An aspartate lay at the centre of the modelled site on argininosuccinate lyase from Acetobacteraceae, paired with basic residues from both chains of an antibody Fv. All structures and outcomes described here were computed, and none was confirmed by experiment.

Target sequence: MRRRRLAILATAMLLSPLAAGGAQAQSRLDFSLANSTGYEINEVYVSPTSADAWGSDVLGQDTLPAGRATGIRFNPAASTCRWDMKVVYADGDTSEWRNLDLCRISRITLFWNRQAGTTRAVTE

Starting design: VH: EVQLVESGGGLIQPGGSLRLSCAASGLTLSKSAMHWVRQAPGKGLEWVSVLGSKGNTFYADSVKGRFTISRNNSKNTLYLQMNSLRAEDTAIYYCARRDDFGLDSWGQGTLVTVSS VL: DIQMTQSPSSVSASVGDRVTITCRASQGISNKLAWYQQKPGKAPQLLIYAASRLQSGVPPRFSGSGSGTDFTLTITSLQPEDFASYYCQQTKIGQAPTFGGGTKVEIK

Structure prediction before any mutation:
Amino acid sequence: MRRRRLAILATAMLLSPLAAGGAQAQSRLDFSLANSTGYEINEVYVSPTSADAWGSDVLGQDTLPAGRATGIRFNPAASTCRWDMKVVYADGDTSEWRNLDLCRISRITLFWNRQAGTTRAVTE
Amino acid sequence: EVQLVESGGGLIQPGGSLRLSCAASGLTLSKSAMHWVRQAPGKGLEWVSVLGSKGNTFYADSVKGRFTISRNNSKNTLYLQMNSLRAEDTAIYYCARRDDFGLDSWGQGTLVTVSS
Amino acid sequence: DIQMTQSPSSVSASVGDRVTITCRASQGISNKLAWYQQKPGKAPQLLIYAASRLQSGVPPRFSGSGSGTDFTLTITSLQPEDFASYYCQQTKIGQAPTFGGGTKVEIK
Repeated sequence: MRRRRLAILATAMLLSPLAAGGAQAQSRLDFSLANSTGYEINEVYVSPTSADAWGSDVLGQDTLPAGRATGIRFNPAASTCRWDMKVVYADGDTSEWRNLDLCRISRITLFWNRQAGTTRAVTE
Repeated sequence: EVQLVESGGGLIQPGGSLRLSCAASGLTLSKSAMHWVRQAPGKGLEWVSVLGSKGNTFYADSVKGRFTISRNNSKNTLYLQMNSLRAEDTAIYYCARRDDFGLDSWGQGTLVTVSS
Repeated sequence: DIQMTQSPSSVSASVGDRVTITCRASQGISNKLAWYQQKPGKAPQLLIYAASRLQSGVPPRFSGSGSGTDFTLTITSLQPEDFASYYCQQTKIGQAPTFGGGTKVEIK
């Protein structure tokens, strides 16, 4: 299923990477995304499962290199638990995961399954 | 509505250099993975290079070290700088956009002939 | 790199014929395979993606099947506009997205 790329910031109001100690409420939806695929991830999108559109690339101008992790932060006012995620690799290929329960997940690790030719997401 | 128009092809001697351009309309290059694909006369398609949306680059082994892919975001134009050209680089060169599914938009191609 | 072996290299066929083209990957690529049609003197066009999904505007006489390493493009009733070259391409992440050698479909 293909979602349109829209500039609508539907729901994940992602904060600047400048962490201000103690001033901002954390969201229960926040999670760590770890890239164990061996390939650079150029773009990451998250949207509520109920939405028919992707928001902005949450990496901004940065990428998520192989072997690295980044925090995905959400507006504390966001109240829904079920989200979809899409990643886009440097060559334009994509992987999607639907209906992730981000109220229960704190870490997602992406692995490349060379035998199957797919990216596998492991949630914790 | 998406259009890709290549230019800059021509006849060049071995060892020479050319820069190909691919002007885009109906899409924003900086939000796409952009590819160069070539086709020698009477032959099949050969992938050459990709420029990712964040500026990362990859090349086919046959051109690595000689070709450089780049873009100018303000002109919405993709480039292929080709140095140390060889006879086997003779081909029609296409630029193409990768969407979620494949190379869904292609230019018309520009012919590069490398010949003494 | 993943090698794509496409066969046959050419086929002579008549309007109305069924044409089958195969593509084999040297490693598993899941459904990360695209098919392109190229008419003489024109750029290639995306025909099928994700092994089996038709690109918008592609007639239903075209179909794709397969996963893993073995893939097939089928034209169920060849039309005059279908005389063209066809290429598979693996689109798996982090690999050079290599093409098959192509199949030229010609009028018998």

Binder residues are marked HC (heavy chain) or LC (light chain) and numbered sequentially along each chain. The central aspartate, target D93, formed salt bridges with HC R98 and LC K32. Nearby, HC H35 and HC V50 met target D91, while the LC CDR3 loop rested against target Y39, Y89 and W112.

## Round 1: LC G28 and I93

Swapping G to N at LC position 28 and I to L at LC position 93 left predicted binding about the same as for the starting design. LC N28, in CDR1, gained a hydrogen bond to the backbone of target Q115 and contact with A116. LC L93 stayed against target Y39, Y89 and D93 but lost W112, and HC A33 eased away from target D91. Gains and losses may have cancelled, and neither swap was kept.

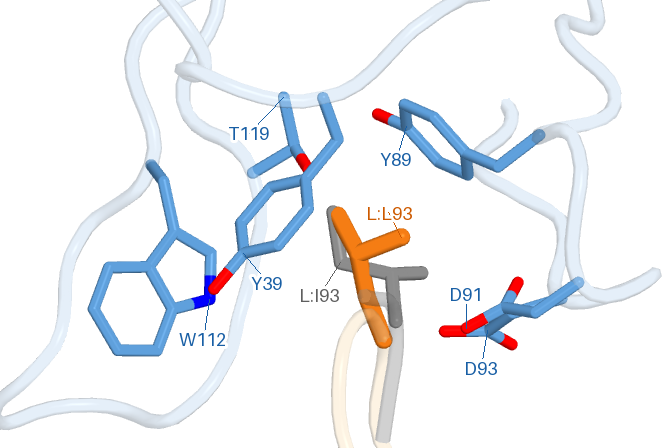
I to L at LC position 93, with the old side chain gray, the new one orange, and target residues including Y39, Y89 and W112 blue. Only one of the repeated predictions is pictured each time, with dashes for its possible hydrogen bonds; the text counts only contacts that most of the models share.

## Round 2: HC H35 and K54

With H to W at HC position 35 and K to Q at HC position 54, predicted binding was far weaker. HC H35 had hydrogen-bonded to the backbone of target D91. HC K54, in CDR2, had formed a salt bridge with target D57 and hydrogen bonds to the backbone of N42, G60 and D62. The variant could not be placed reliably and was dropped. The missing charge, the bulk of tryptophan, or both could have been responsible.

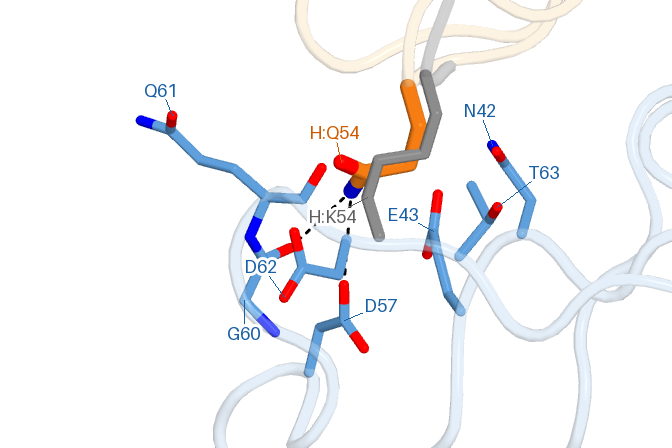
K to Q at HC position 54, with target N42, D57, G60 and D62.

## Round 3: LC K92

A single swap, K to R at LC position 92, was predicted to bind more tightly and became the best design so far. The lysine had lain against target W112 and G117, whereas the arginine kept only W112. Its flat guanidinium group may suit the tryptophan ring, although no new contact accounted for the gain.

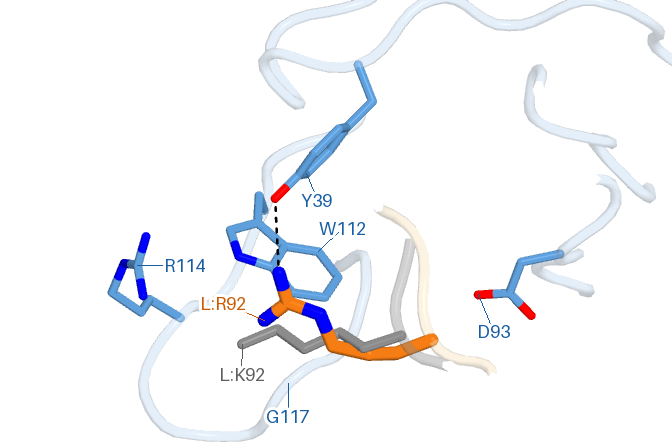
K to R at LC position 92, with target W112 and G117.

## Round 4: HC V50 and LC I93

Predicted binding strengthened with V to I at HC position 50 and I to R at LC position 93, and both were carried forward. HC I50 touched target D91 as valine had, and HC F58 now reached it too. LC R93 preserved the isoleucine's contacts and added hydrogen bonds to target Y89, S95 and T119. Arginine's long stem and polar tip plausibly suited this aromatic patch edged with hydroxyl groups, but neither swap was tested alone.

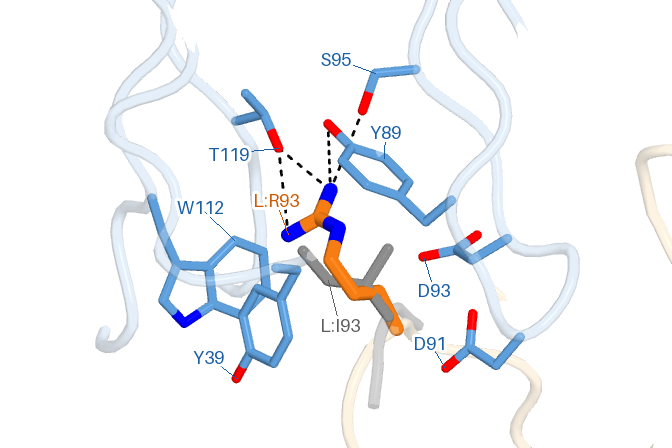
I to R at LC position 93, with target Y39, Y89, S95, W112 and T119.

## Round 5: LC G28 and T91

The variant with G to S at LC position 28 and T to P at LC position 91 was predicted to bind more weakly than the best design so far and was discarded. LC S28 gained a hydrogen bond to the backbone of target A116, while LC position 91 only grazed target D93 before and after. These contacts did not explain the loss, though proline may have strained the LC CDR3 backbone.

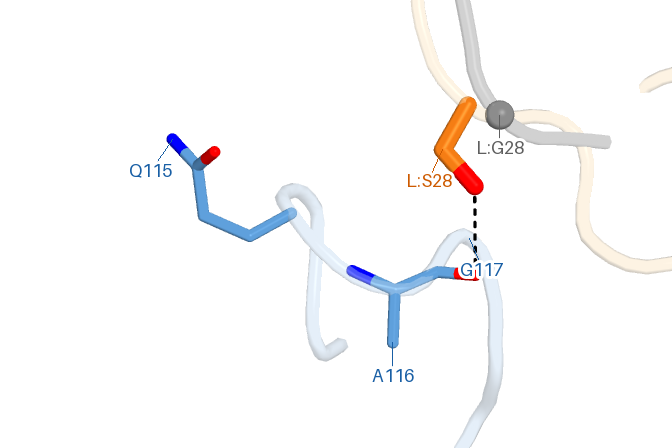
G to S at LC position 28, with target Q115, A116 and G117.

## Round 6: HC F58 and LC R92

Changing F to L at HC position 58 and R to Q at LC position 92 weakened predicted binding. HC F58 had covered target A90 and D91, but the smaller leucine made no lasting contact. LC Q92 still lay against target W112. The missing aromatic ring therefore seemed the likelier cause, and the pair was set aside.

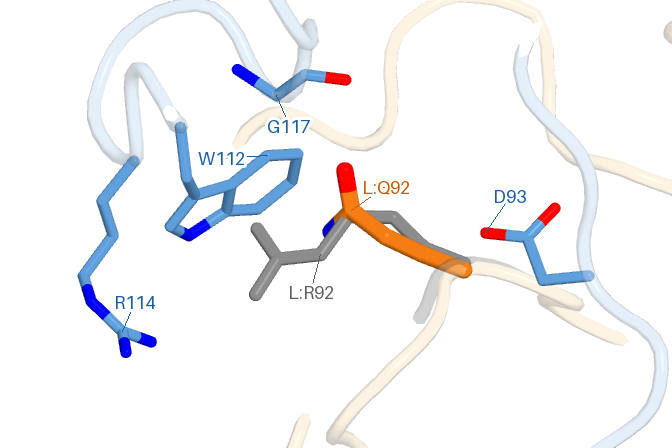
R to Q at LC position 92, with target D93, W112 and G117.

## Round 7: HC K54 and R98

After K to R at HC position 54 and R to F at HC position 98, the design was predicted to bind far more weakly and was rejected. No dependable complex emerged. HC R98, in CDR3, had paired with target D93 and hydrogen-bonded to the backbone of G92, neither of which a phenylalanine side chain can do. Arginine preserved the charge at HC position 54 but may have fitted poorly among the target backbone groups that had surrounded the lysine.

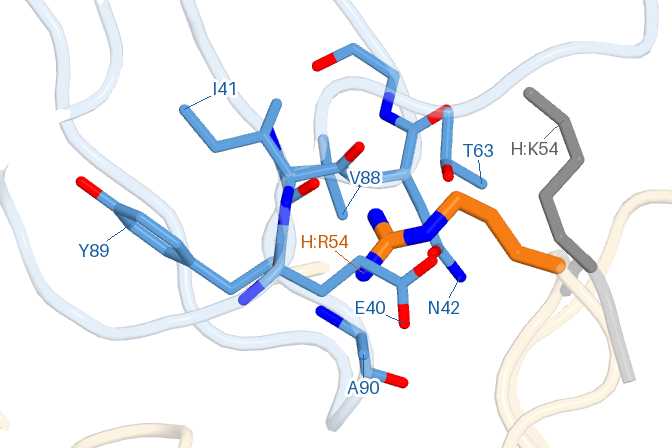
K to R at HC position 54, laid onto the earlier design's pose, with target E40, N42, E43 and T63.

## Round 8: HC N56 and R98

Combining N to Y at HC position 56 with R to N at HC position 98 made predicted binding much weaker, and neither was retained. HC N56 had hydrogen-bonded to target E40 and N42 and touched A90. The new binding geometry was uncertain, but tyrosine may have crowded that spot, and neutral asparagine could not replace the salt bridge from HC R98 to target D93.

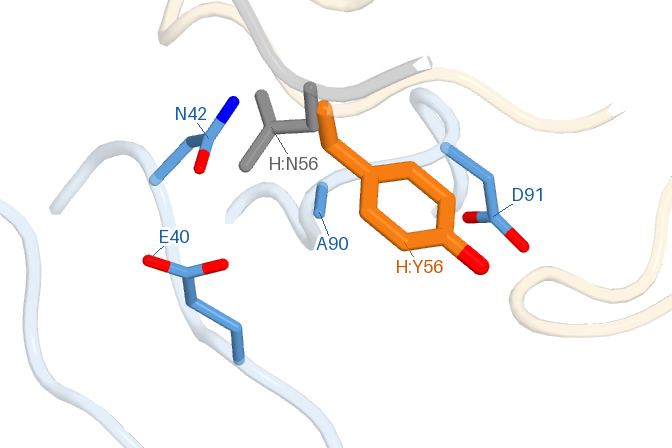
N to Y at HC position 56, superimposed on the earlier design's pose, with target E40, N42 and A90.

## Round 9: LC Q55

Swapping Q to D at LC position 55 made no clear difference to predicted binding and was not adopted. The glutamine, in CDR2, had hydrogen-bonded to target R3. The shorter aspartate held no stable contact despite its complementary charge, suggesting that this bond contributed little.

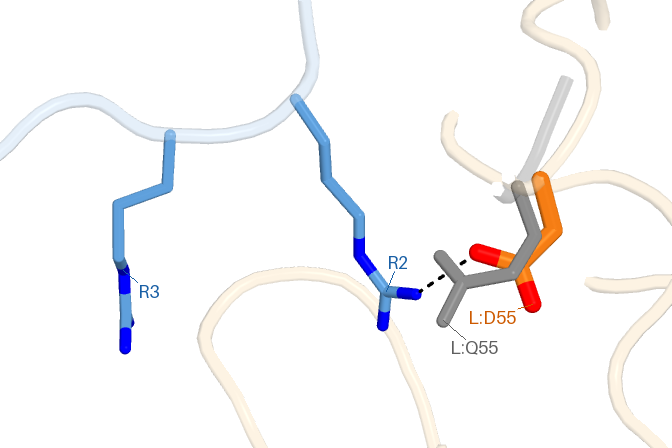
Q to D at LC position 55, with target R2 and R3.

## Round 10: HC A33 and R98

A to F at HC position 33, together with R to P at HC position 98, gave far weaker predicted binding, and both were dropped. Where alanine had only brushed the target, HC F33 spread over target N42, V88, A90, D91 and G92. HC P98, however, lost the arginine's hold on target G92 and D93, and HC I50, N56 and D100 also lost contacts. Every replacement of HC R98 had accompanied a large loss, which implicated its salt bridge, although each came with a second swap.

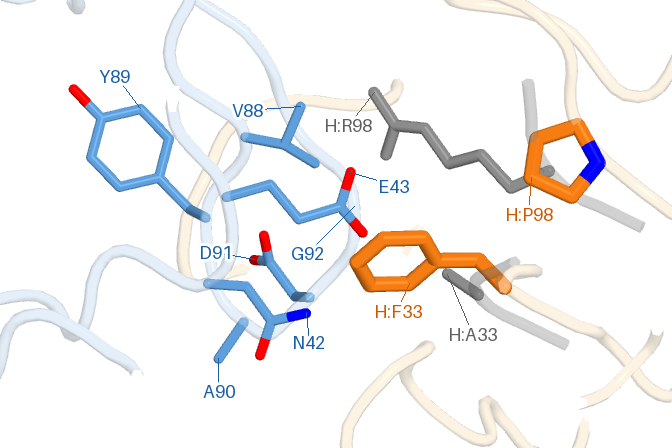
A to F at HC position 33 and R to P at HC position 98, with target N42, V88, A90, D91 and G92.

## Round 11: LC G94

With G to E at LC position 94, the design was predicted to bind more weakly, so glycine stayed. The backbone hydrogen bond to target D91 survived, LC E94 reached target Y39, and LC R92 gained a bond to the backbone of target R114. Placing a carboxylate near target D91, or losing glycine's flexibility, may have outweighed these additions.

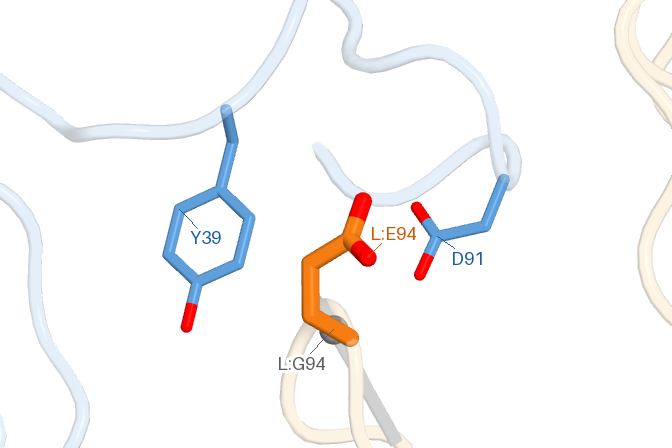
G to E at LC position 94, with target Y39 and D91.

## Round 12: HC D100 and LC S30

The swaps D to P at HC position 100 and S to H at LC position 30 sharply weakened predicted binding and were discarded. HC P100 still touched target T94 and removed a like-charge approach to E96, but gave up the salt bridge with K86. LC H30 settled against target T118, which serine had scarcely reached. The lost salt bridge or a distorted HC CDR3 was the more plausible cause.

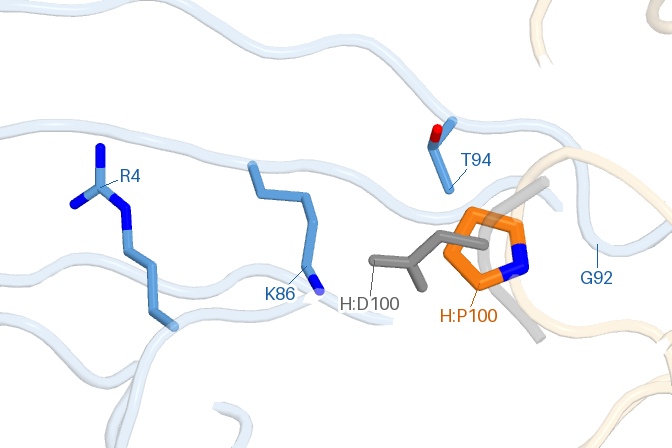
D to P at HC position 100, with target K86 and T94.

## Round 13: HC H35 and LC P97

H to Y at HC position 35 and P to I at LC position 97 produced stronger predicted binding, and this variant became the best design so far. HC H35 had by then only marginal contact with target D91, and the longer tyrosine restored the hydrogen bond to its backbone. LC I97 came just within reach of the same residue, where proline had made no regular contact. The restored bond offered a reasonable explanation, though a change in LC CDR3 shape could also have helped.

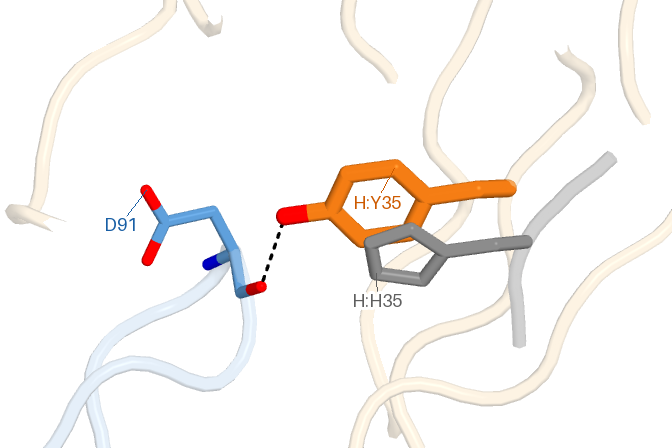
H to Y at HC position 35, with target D91.

## Round 14: LC G28 and R92

The design carrying G to V at LC position 28 and R to Q at LC position 92 was predicted to bind more tightly, and both swaps were kept. LC V28 made firmer contact with target A116 than glycine had, and LC S30 gained a hydrogen bond to the backbone of target G117. LC Q92 held target W112 but lost G117. The same glutamine had accompanied a loss in round 6, so the partner swaps or the changed background probably made the difference.

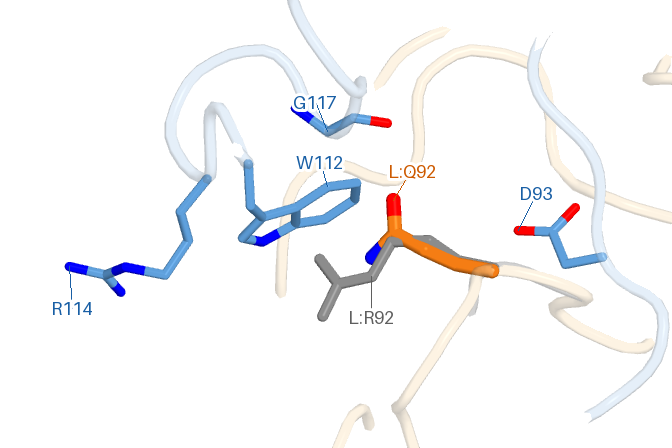
R to Q at LC position 92, with target W112, R114 and G117.

## Round 15: LC R93

Changing R to Y at LC position 93 left predicted binding essentially level, and arginine remained. Tyrosine kept the contacts with target Y39, Y89 and D93, reached T37 and W112, and hydrogen-bonded to T119. Meanwhile HC F58 and LC G94 lost their contacts with target D91, possibly offsetting those gains.

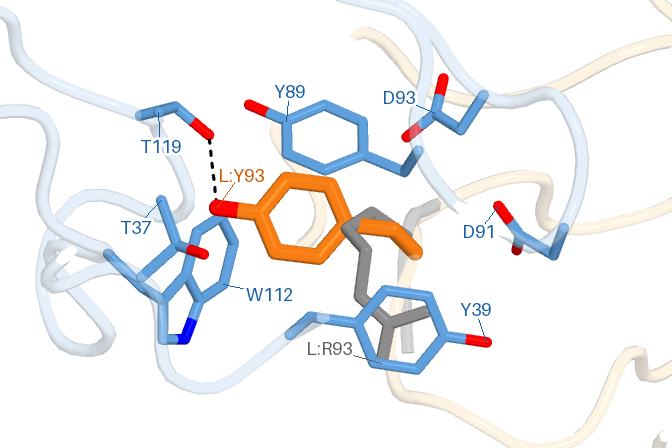
R to Y at LC position 93, with target T37, Y39, Y89, W112 and T119.

## Round 16: HC D99

With D to N at HC position 99, predicted binding was about unchanged, and the swap was not kept. The aspartate had formed a salt bridge with target R3, whereas asparagine merely skimmed target G92. As in round 9, a polar contact with target R3 appeared dispensable.

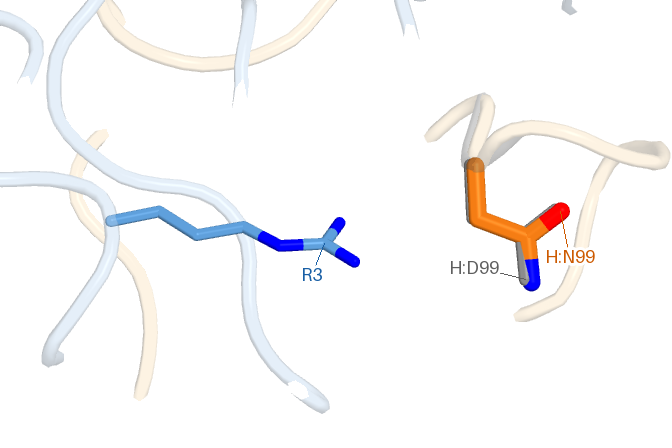
D to N at HC position 99, with target R3.

## The resulting design

The best design overall came from round 14 and was predicted to bind far more tightly than the start. It carried HC Y35 and I50, with LC V28, Q92, R93 and I97.

Final design: VH: EVQLVESGGGLIQPGGSLRLSCAASGLTLSKSAMYWVRQAPGKGLEWVSILGSKGNTFYADSVKGRFTISRNNSKNTLYLQMNSLRAEDTAIYYCARRDDFGLDSWGQGTLVTVSS VL: DIQMTQSPSSVSASVGDRVTITCRASQVISNKLAWYQQKPGKAPQLLIYAASRLQSGVPPRFSGSGSGTDFTLTITSLQPEDFASYYCQQTQRGQAITFGGGTKVEIK

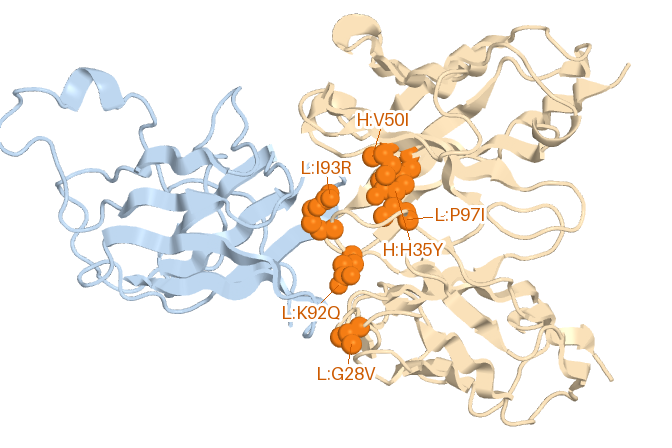
The whole final complex, with the target pale blue, the binder pale orange, and side chains that differ from the start as orange spheres.

## What the predictions favored

The predictions favored complementary charges, with HC R98 and LC K32 at target D93, HC D100 at target K86, and HC K54 at target D57. HC N56 supplied a compact amide for target E40 and N42. Support for these HC positions came from paired swaps, and LC K32 was never varied.

Around target D91, the favored designs had a hydrogen-bonding tyrosine at HC position 35, a branched hydrophobic residue at HC position 50, an aromatic ring at HC position 58 and glycine at LC position 94. The target's aromatic patch accepted arginine or tyrosine at LC position 93 and arginine or glutamine at LC position 92, while valine at LC position 28 fitted against target A116.

The predictions disfavored glutamate at LC position 94, along with variants that replaced HC K54, N56, F58, R98 or D100, put tryptophan at HC position 35, or introduced proline into either CDR3. Added contacts did not compensate when a central salt bridge was lost.